# Fitting a minibinder to the helix and strands of a methyltransferase domain

A surface that mixes oily and charged side chains poses a chemical problem: a binder has to cover the hydrophobic groups without stranding polar ones away from water. This site, on a methyltransferase small domain-containing protein from Candidatus Thorarchaeota, set leucines, valines and an isoleucine among acidic and basic neighbors. All structures here were modeled, so every effect on binding is a prediction, not a measurement.

Target sequence: MKTVDKDRYDITVFPGVYPPSEDTYLLLDSLEIKPDDAFLEVGCGAGLITLVAAMKANDVVSIDSSLEAVRNTLQNLTRNDLLKNCHVIESDLLCALAPSSKFSLIVFNPPYLPQDDDQTDLDHALIGGEKGTEIAQRFIRQASEHLVAGGRIFVIVSTIADTDSIRETMTKCGFETETVAEASLFFEKIQVLRGVLW

Starting minibinder, 89 residues: MKEIEYRDGKYINAYFNVDKENAKEVRKEAKELVKEALELGAVEVELIPKLRFAYVVLDAYDENGKLLLKIIFPLKSEEEAKKFYKELQ

Folding the sequences together gives this model.
Amino acid sequence: MKTVDKDRYDITVFPGVYPPSEDTYLLLDSLEIKPDDAFLEVGCGAGLITLVAAMKANDVVSIDSSLEAVRNTLQNLTRNDLLKNCHVIESDLLCALAPSSKFSLIVFNPPYLPQDDDQTDLDHALIGGEKGTEIAQRFIRQASEHLVAGGRIFVIVSTIADTDSIRETMTKCGFETETVAEASLFFEKIQVLRGVLW
Amino acid sequence: MKEIEYRDGKYINAYFNVDKENAKEVRKEAKELVKEALELGAVEVELIPKLRFAYVVLDAYDENGKLLLKIIFPLKSEEEAKKFYKELQ
């Protein structure tokens, strides 16, 4: 049974965009967003976390590789009058950002399903590579180059994928890593990892 | 040059990747969107340098302070963003 928290925000989800789900809320509930944070959301989807961040921080950037997700986030920000302090960009992870750009808080709920033979309409939003870890690992490597000292990342991982490999990537990139939240769902456990880069 | 263009009622959102080869064309396209925003009722245009992110932002507002146009200009470096910002003023 799919459980979704009651929506307290005015959000529309476009066809083909990953809707806010239990992983989204687990990630959101783990964040402590300060007004002075330079906030980046990777994979903004329909924009729920972006919208909440825009209410709390003065400087919000959001990216998604899907043009439809960017459009969906922009519509939801417009409906909530939150466009002024948000900038939404189409990008493959952090590739569109200048190498010199730095953030204090970067968040990502990556697709973590291993690829299989059965493709669906949402596969690109759900599949995280052959082992389900590749996109998360690329994110971690890129994010390590875009944080201020003492900056932190938050990333969702799932036991469907090789979470030890993801933690190893975080360690190799210099992150001090901690599991800050988890939830059990049917055949998996999802976890929120916080990495701090000193 | 890749554009993300979203339109809803009077609101226009656009995103132009800028490099040394297309900067003149991008400025021309941006001016056309500003002209359109003015026809839709814009009375104020604001240019916002986000140099730390290597972006420049253009916002246009109507008389009630509603946003009618947002253009995001990502560049390859802070230095290129500063140059592009100066050229747009």
């Amino acid at each position: 049974m799919k459980t979704v928290d009651k929506d307290r925000y005015d959000i529309t989800v476009f066809p083909g965009v990953y809707p806010p789900s239990e992983d989204t809320y687990l990630l959101l509930d783990s964040l402590e967003i300060k007004p002075d944070d330079a906030f980046l959301e990777v994979g903004c989807g329909a924009g729920l976390i972006t919208l909440v961040a825009a209410m709390k921080a003065n400087d919000v950037v959001s990216i998604d590789s899907s043009l439809e997700a960017v459009r969906n986030t922009l519509q939801n920000l417009t409906r909530n009058d939150l466009l002024k302090n948000c900038h939404v960009i189409e990008s493959d992870l952090l590739c569109a950002l200048a190498p010199s750009s730095k953030f204090s808080l970067i968040v990502f709920n990556p697709p973590y399903l291993p690829q299989d033979d059965d493709q669906t309409d949402l596969d690109h939003a759900l599949i995280g590579g052959e082992k389900g870890t590749e996109i998360a690992q690329r994110f971690i490597r890129q994010a390590s180059e875009h944080l201020v000292a003492g900056g932190r990342i938050f990333v969702i991982v799932s036991t469907i994928a090789d979470t030890d490999s993801i933690r190893e990537t975080m360690t190799k990139c210099g992150f001090e890593t901690e599991t800050v939240a988890e939830a059990s769902l049917f055949f998996e456990k999802i976890q929120v990892l916080r990495g701090v880069l000193w | 040059m890749k554009e993300i263009e979203y339109r809803d009622g009077k609101y226009i959102n656009a995103y132009f990747n800028v490099d040394k080869e297309n900067a003149k064309e991008v400025r021309k396209e941006a001016k056309e969107l500003v002209k359109e925003a003015l026809e839709l009722g814009a009375v104020e245009v604001e240019l916002i340098p986000k140099l730390r992110f290597a972006y420049v932002v253009l916002d246009a507002y109507d008389e009630n302070g509603k946003l009618l146009l947002k253009i995001i200009f990502p560049l390859k470096s802070e230095e290129e963003a500063k140059k592009f910002y100066k050229e747009l003023q």

Each trial mutated the current lead, the best design up to that point, and was compared with it.

## The binder's sheet and the target's helix

Trial 1 combined K2A, Y15D and V57R, and the predicted effect was negative. Binder Y15, on strand 2, had rested against target I89, and binder V57, on strand 4, against target H87, while K2 had no stable partner. The variant could not be placed confidently. Putting charges at packing positions may have been the cost.

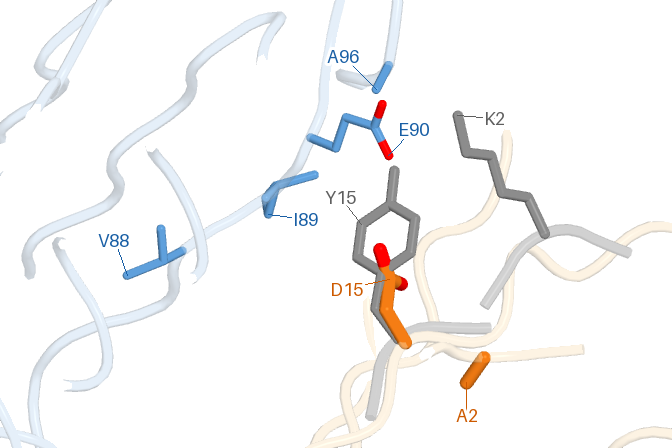
Y15D and K2A laid onto the earlier pose with target V88, I89, E90 and A96, showing old side chains in gray, new ones in orange and target residues in blue. The close-ups each come from a single predicted structure, whose polar contacts are dashed; the text follows the consensus of the predictions, so the two can differ.

Trial 2 made Y11N alone, with a negative predicted effect. This strand 2 tyrosine had covered target L83, and no reliable binding arrangement emerged without it. A short, polar asparagine was probably a poor match for a leucine.

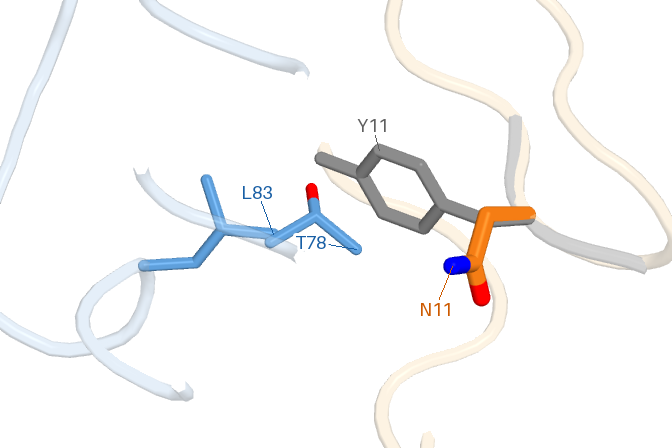
Y11N laid onto the earlier pose, beside target T78 and L83.

Trial 3 introduced I4F, Y11F and R52Q. The predicted effect was strongly positive, and this variant became the current lead. On binder strand 1, I4 had leaned on target E90, whereas F4 lay against helix residues L67, V70, R71 and L74 of the target. Binder F11 still covered target L83, and Q52 replaced a salt bridge to target D59 with a hydrogen bond. Seating a ring on a largely hydrophobic patch seemed the likeliest benefit, although the trial did not isolate it.

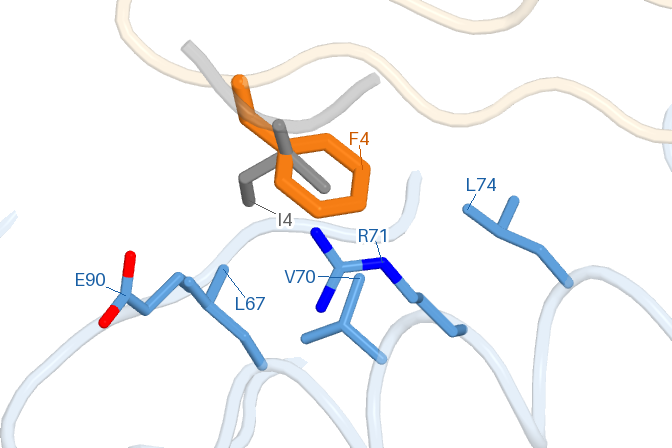
I4F with target L67, V70, R71, L74 and E90.

## The middle of the sheet and its flanks

For trial 4, V57L with L67R, the predicted effect was strongly negative. Binder V57 had touched target H87, and the binder's loop residue L67 had touched target L83. The modeled complex was uncertain, leaving crowding at the histidine and a charge beside the leucine as possible causes.

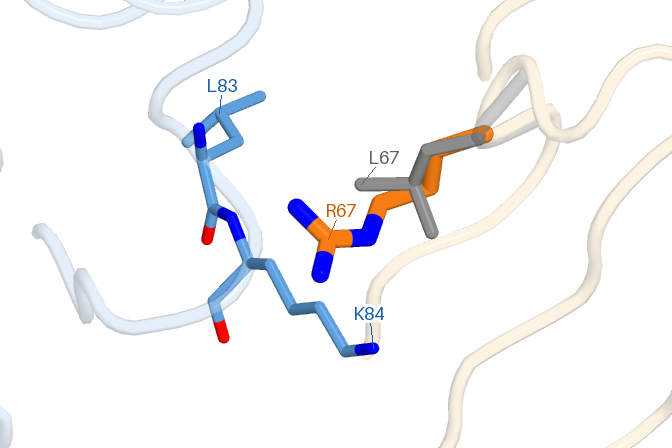
Binder L67R laid onto the earlier pose, near target L83 and K84.

Trial 5 brought together Y6T, D8N and Y15R, for a large negative predicted effect. Binder Y6 had lain across target R71 and L74, while D8 only grazed target Q75. Binder Y15 had both covered target I89 and hydrogen-bonded to the E90 backbone. Removing both rings may explain why no dependable fit was found.

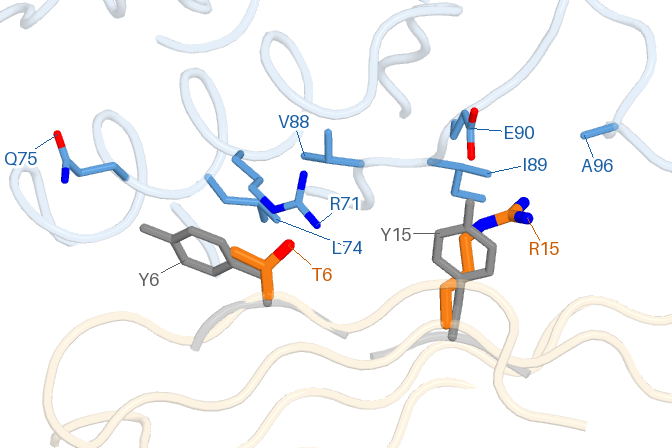
Y15R and Y6T laid onto the earlier pose, with target residues including R71, L74, I89 and E90.

Trial 6 paired E5Y with V57S, and the predicted effect was strongly negative. Binder E5 had made no lasting contact, but V57 had sat against target H87. Serine offers less nonpolar surface than valine, a plausible cost that the uncertain model could not confirm.

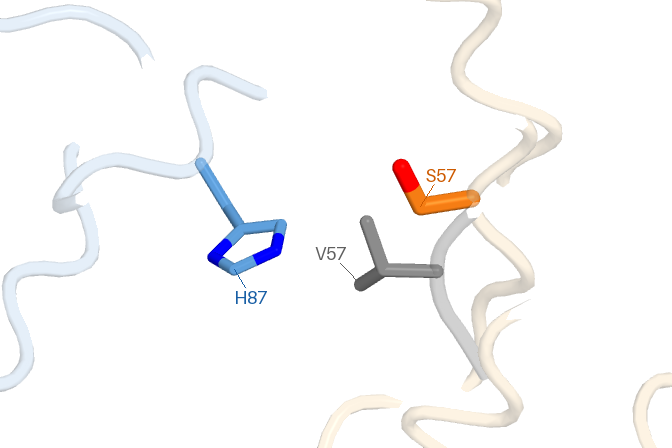
V57S beside target H87.

Y15N, Y55S and V57T followed in trial 7, with a strongly negative predicted effect. The original side chains had together covered target H87 and I89. Now binder N15 hydrogen-bonded to the backbone of target V88, T57 hydrogen-bonded to target H87, and S55 had no stable partner. The new polar contacts apparently could not repay the lost packing.

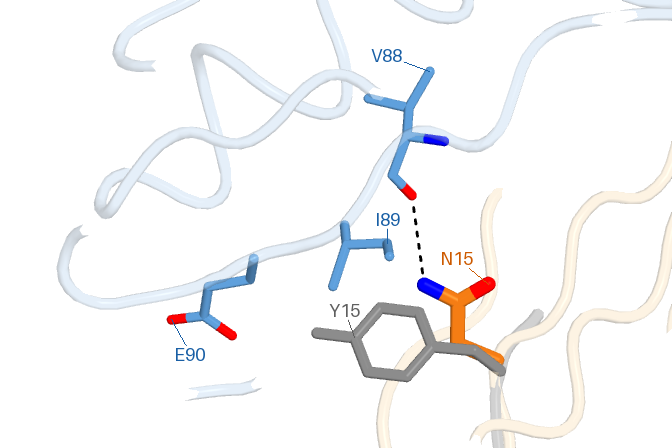
Y15N with target V88, I89 and E90.

In trial 8, Y15R, I72S and K76L had a large negative predicted effect. Binder I72, on strand 5, had contacted target H87 and shared target I89 with Y15, while loop residue K76 only brushed target A98 and P99. No convincing complex formed in the model, perhaps because the target strand lost hydrophobic cover.

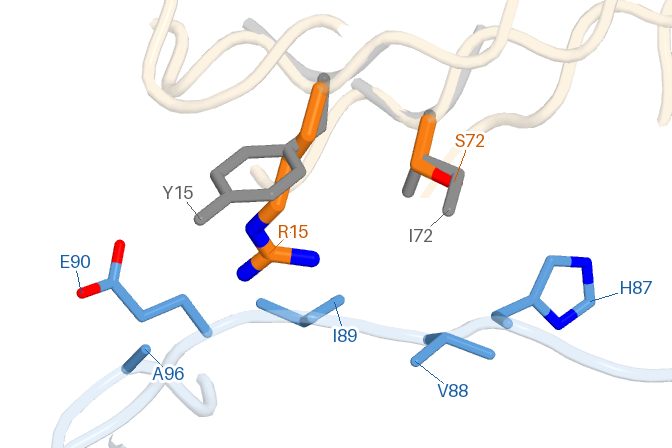
Y15R and I72S laid onto the earlier pose, with target H87, V88, I89, E90 and A96.

Trial 9 made Y6E, Y15P and E78R; the predicted effect was strongly negative. The binder lost the rings facing target R71, L74 and I89, whereas its helix residue E78 had hardly reached target S100. Placement was unreliable. Proline lacks a backbone amide hydrogen, so it may also have disturbed strand 2.

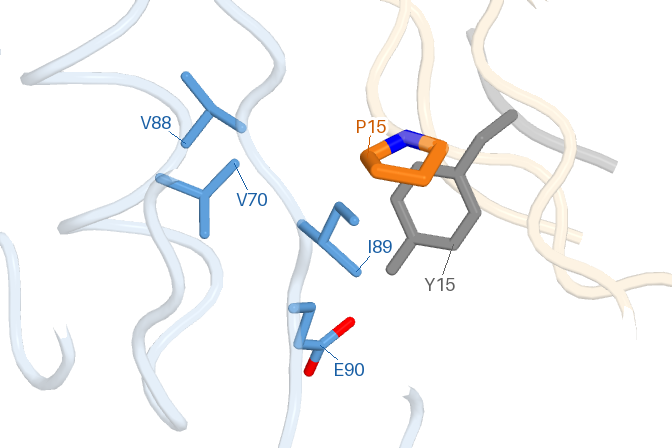
Y15P with target V70, V88, I89 and E90.

## The outer strands

Trial 10 combined Y6D, F11N and D59E, and its predicted effect was strongly negative. Binder D6 formed a salt bridge with target R71, N11 met target T78 instead of L83, and binder position 59 still only skimmed target K84. The whole binder shifted, gaining contacts on target L67 and T78 but losing others on V70, L74 and I89. Pairing charges seemed insufficient compensation.

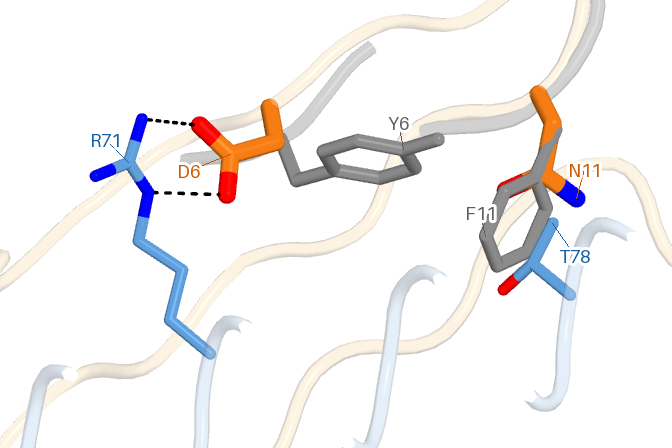
Y6D and F11N with target R71 and T78, the old binder laid onto the new pose.

With F4I and E5F, trial 11 gave a large negative predicted effect. Binder I4 lost the hold that F4 had on the target helix, while F5 reached target V70, I89 and E90. Contacts rearranged elsewhere too, with binder Y55 leaving target I89 for V61. A ring next door was apparently no substitute for one at position 4.

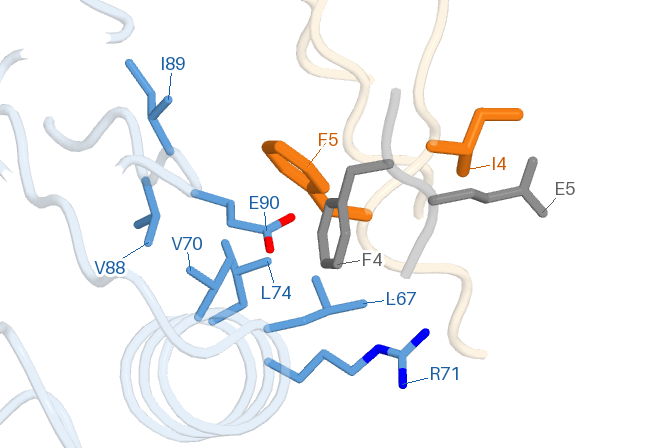
F4I and E5F with target residues including L67, V70, L74, I89 and E90.

Trial 12 tested K70W by itself, and the predicted effect was strongly negative. This strand 5 lysine had lain against target H87. A rigid, bulky tryptophan might not fit where a flexible chain did, though the variant's position was too uncertain to tell.

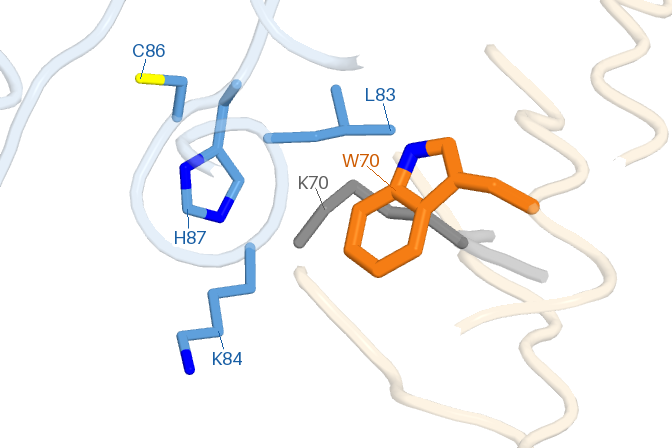
K70W with target L83, K84, C86 and H87.

Trial 13 paired F11Y with P74L. The predicted effect was positive, and both passed into the current lead. The restored binder Y11 still covered target L83. On strand 5, P74 had lacked a stable contact, but the new leucine reached target I89, which binder I72 relinquished. Elsewhere, binder Y55 gained target V61, K70 hydrogen-bonded to target H87, and Q52 lost its bond to target D59. Better cover of I89 was a plausible explanation, but neither mutation was tested alone.

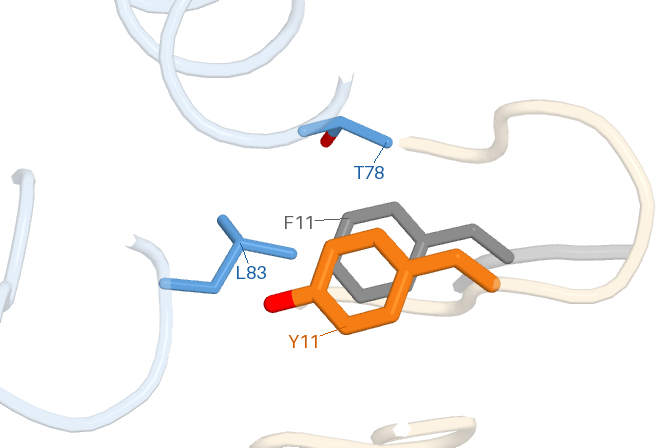
F11Y beside target T78 and L83.

The single mutation F4V, in trial 14, had a negative predicted effect. Where phenylalanine had spanned target L67, V70, R71 and L74, valine reached only L67, and binder F53 also slipped off target V61. This suggested that position 4 needed breadth as well as hydrophobicity.

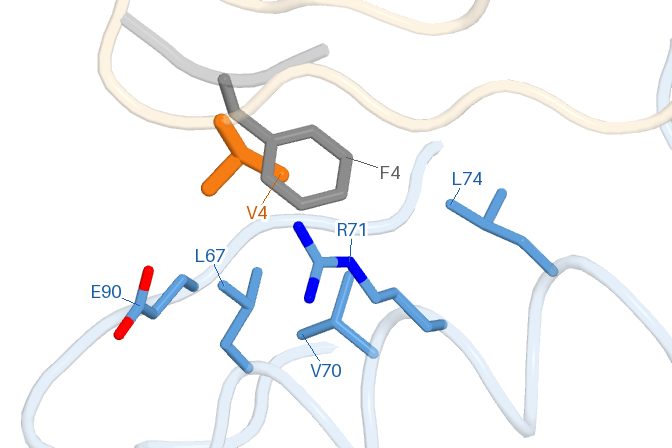
F4V with target L67, V70, R71, L74 and E90.

## Around target D59, V61 and H87

Trial 15 introduced Y11F, F53G and L67P, with a strongly negative predicted effect. The binder's loop residue F53 had nestled among target A38, D59, V61 and F103, whereas glycine merely grazed target S101. Binder F11 stayed on target L83, but P67 scarcely reached it. Lost packing from both loops probably contributed, as might their altered backbone flexibility.

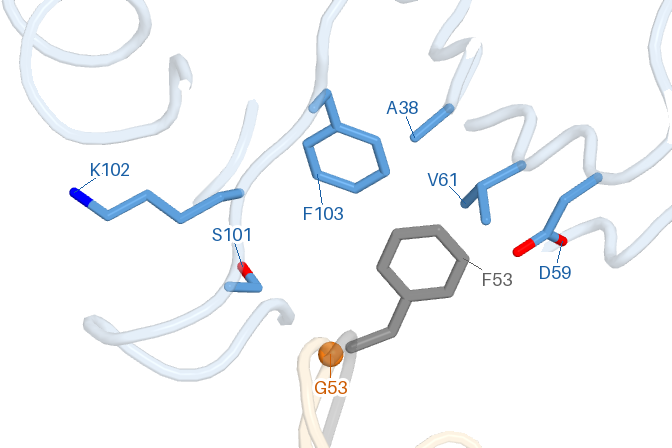
F53G with target A38, D59, V61, S101, K102 and F103.

For Y6W, K50H and K70Y in trial 16, the predicted effect was strongly negative. Binder Y6 had lain along target R71, L74 and Q75, and K50 had formed a salt bridge with target D59. Binder K70 had hydrogen-bonded to target H87 and the K84 backbone. Without a trustworthy complex, added bulk and lost lysine contacts remained only candidate explanations.

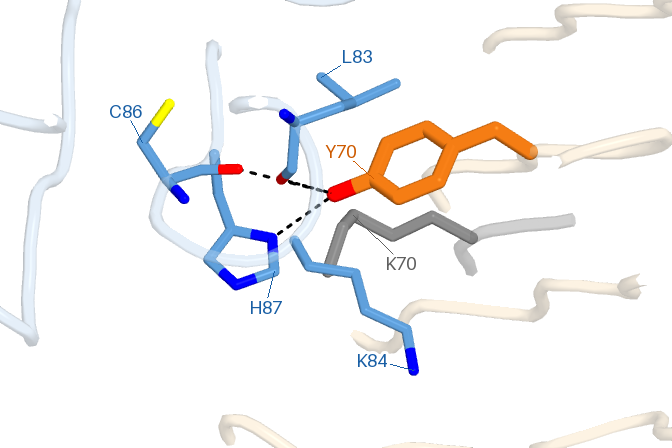
K70Y with target L83, K84, C86 and H87.

Trial 17 made Y55F alone. Its predicted effect was positive, making it the current lead. The strand 4 tyrosine had touched target V61 and H87 and hydrogen-bonded to the histidine. Phenylalanine gave up that bond, kept the packing and added target I89 and L97, while binder K70 lost contact with H87. Removing the hydroxyl probably let the ring settle into mostly nonpolar surroundings.

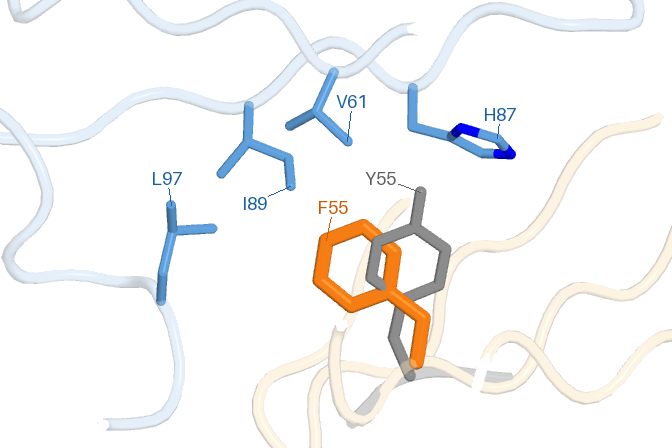
Y55F with target V61, H87, I89 and L97.

## The whole interface

The best design was that of trial 17, which differed from the start by I4F, R52Q, Y55F and P74L. Their combined predicted effect was strongly positive, and the interface was modeled with confidence.

Final sequence: MKEFEYRDGKYINAYFNVDKENAKEVRKEAKELVKEALELGAVEVELIPKLQFAFVVLDAYDENGKLLLKIIFLLKSEEEAKKFYKELQ

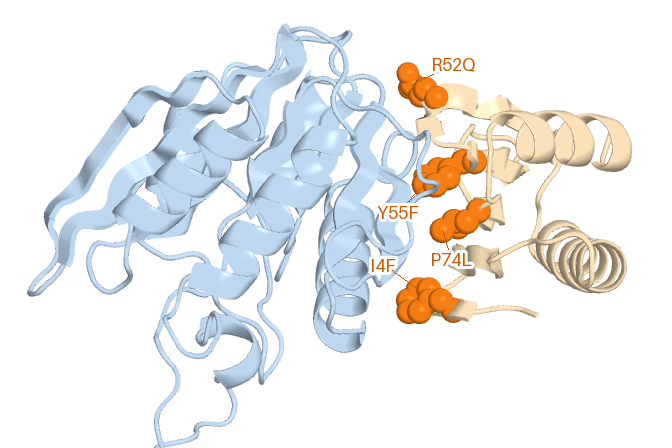
The final complex, with the target in pale blue, the binder in pale orange and side chains that differ from the start as orange spheres.

The predictions favored a binder with broad hydrophobic side chains spread across its sheet. Single mutations gave the clearest evidence: phenylalanine at position 4 against the target helix, phenylalanine at 55 over target V61, H87, I89 and L97, an aromatic ring at 11 on target L83, and lysine over tryptophan at 70.

Combined mutations gave more tentative support to the binder's rings at Y6, Y15 and F53, its aliphatic V57, L67, I72 and L74, and its K50 salt bridge to target D59. The predictions favored avoiding small, polar or charged replacements at these packing positions, even where they offered a new hydrogen bond or salt bridge.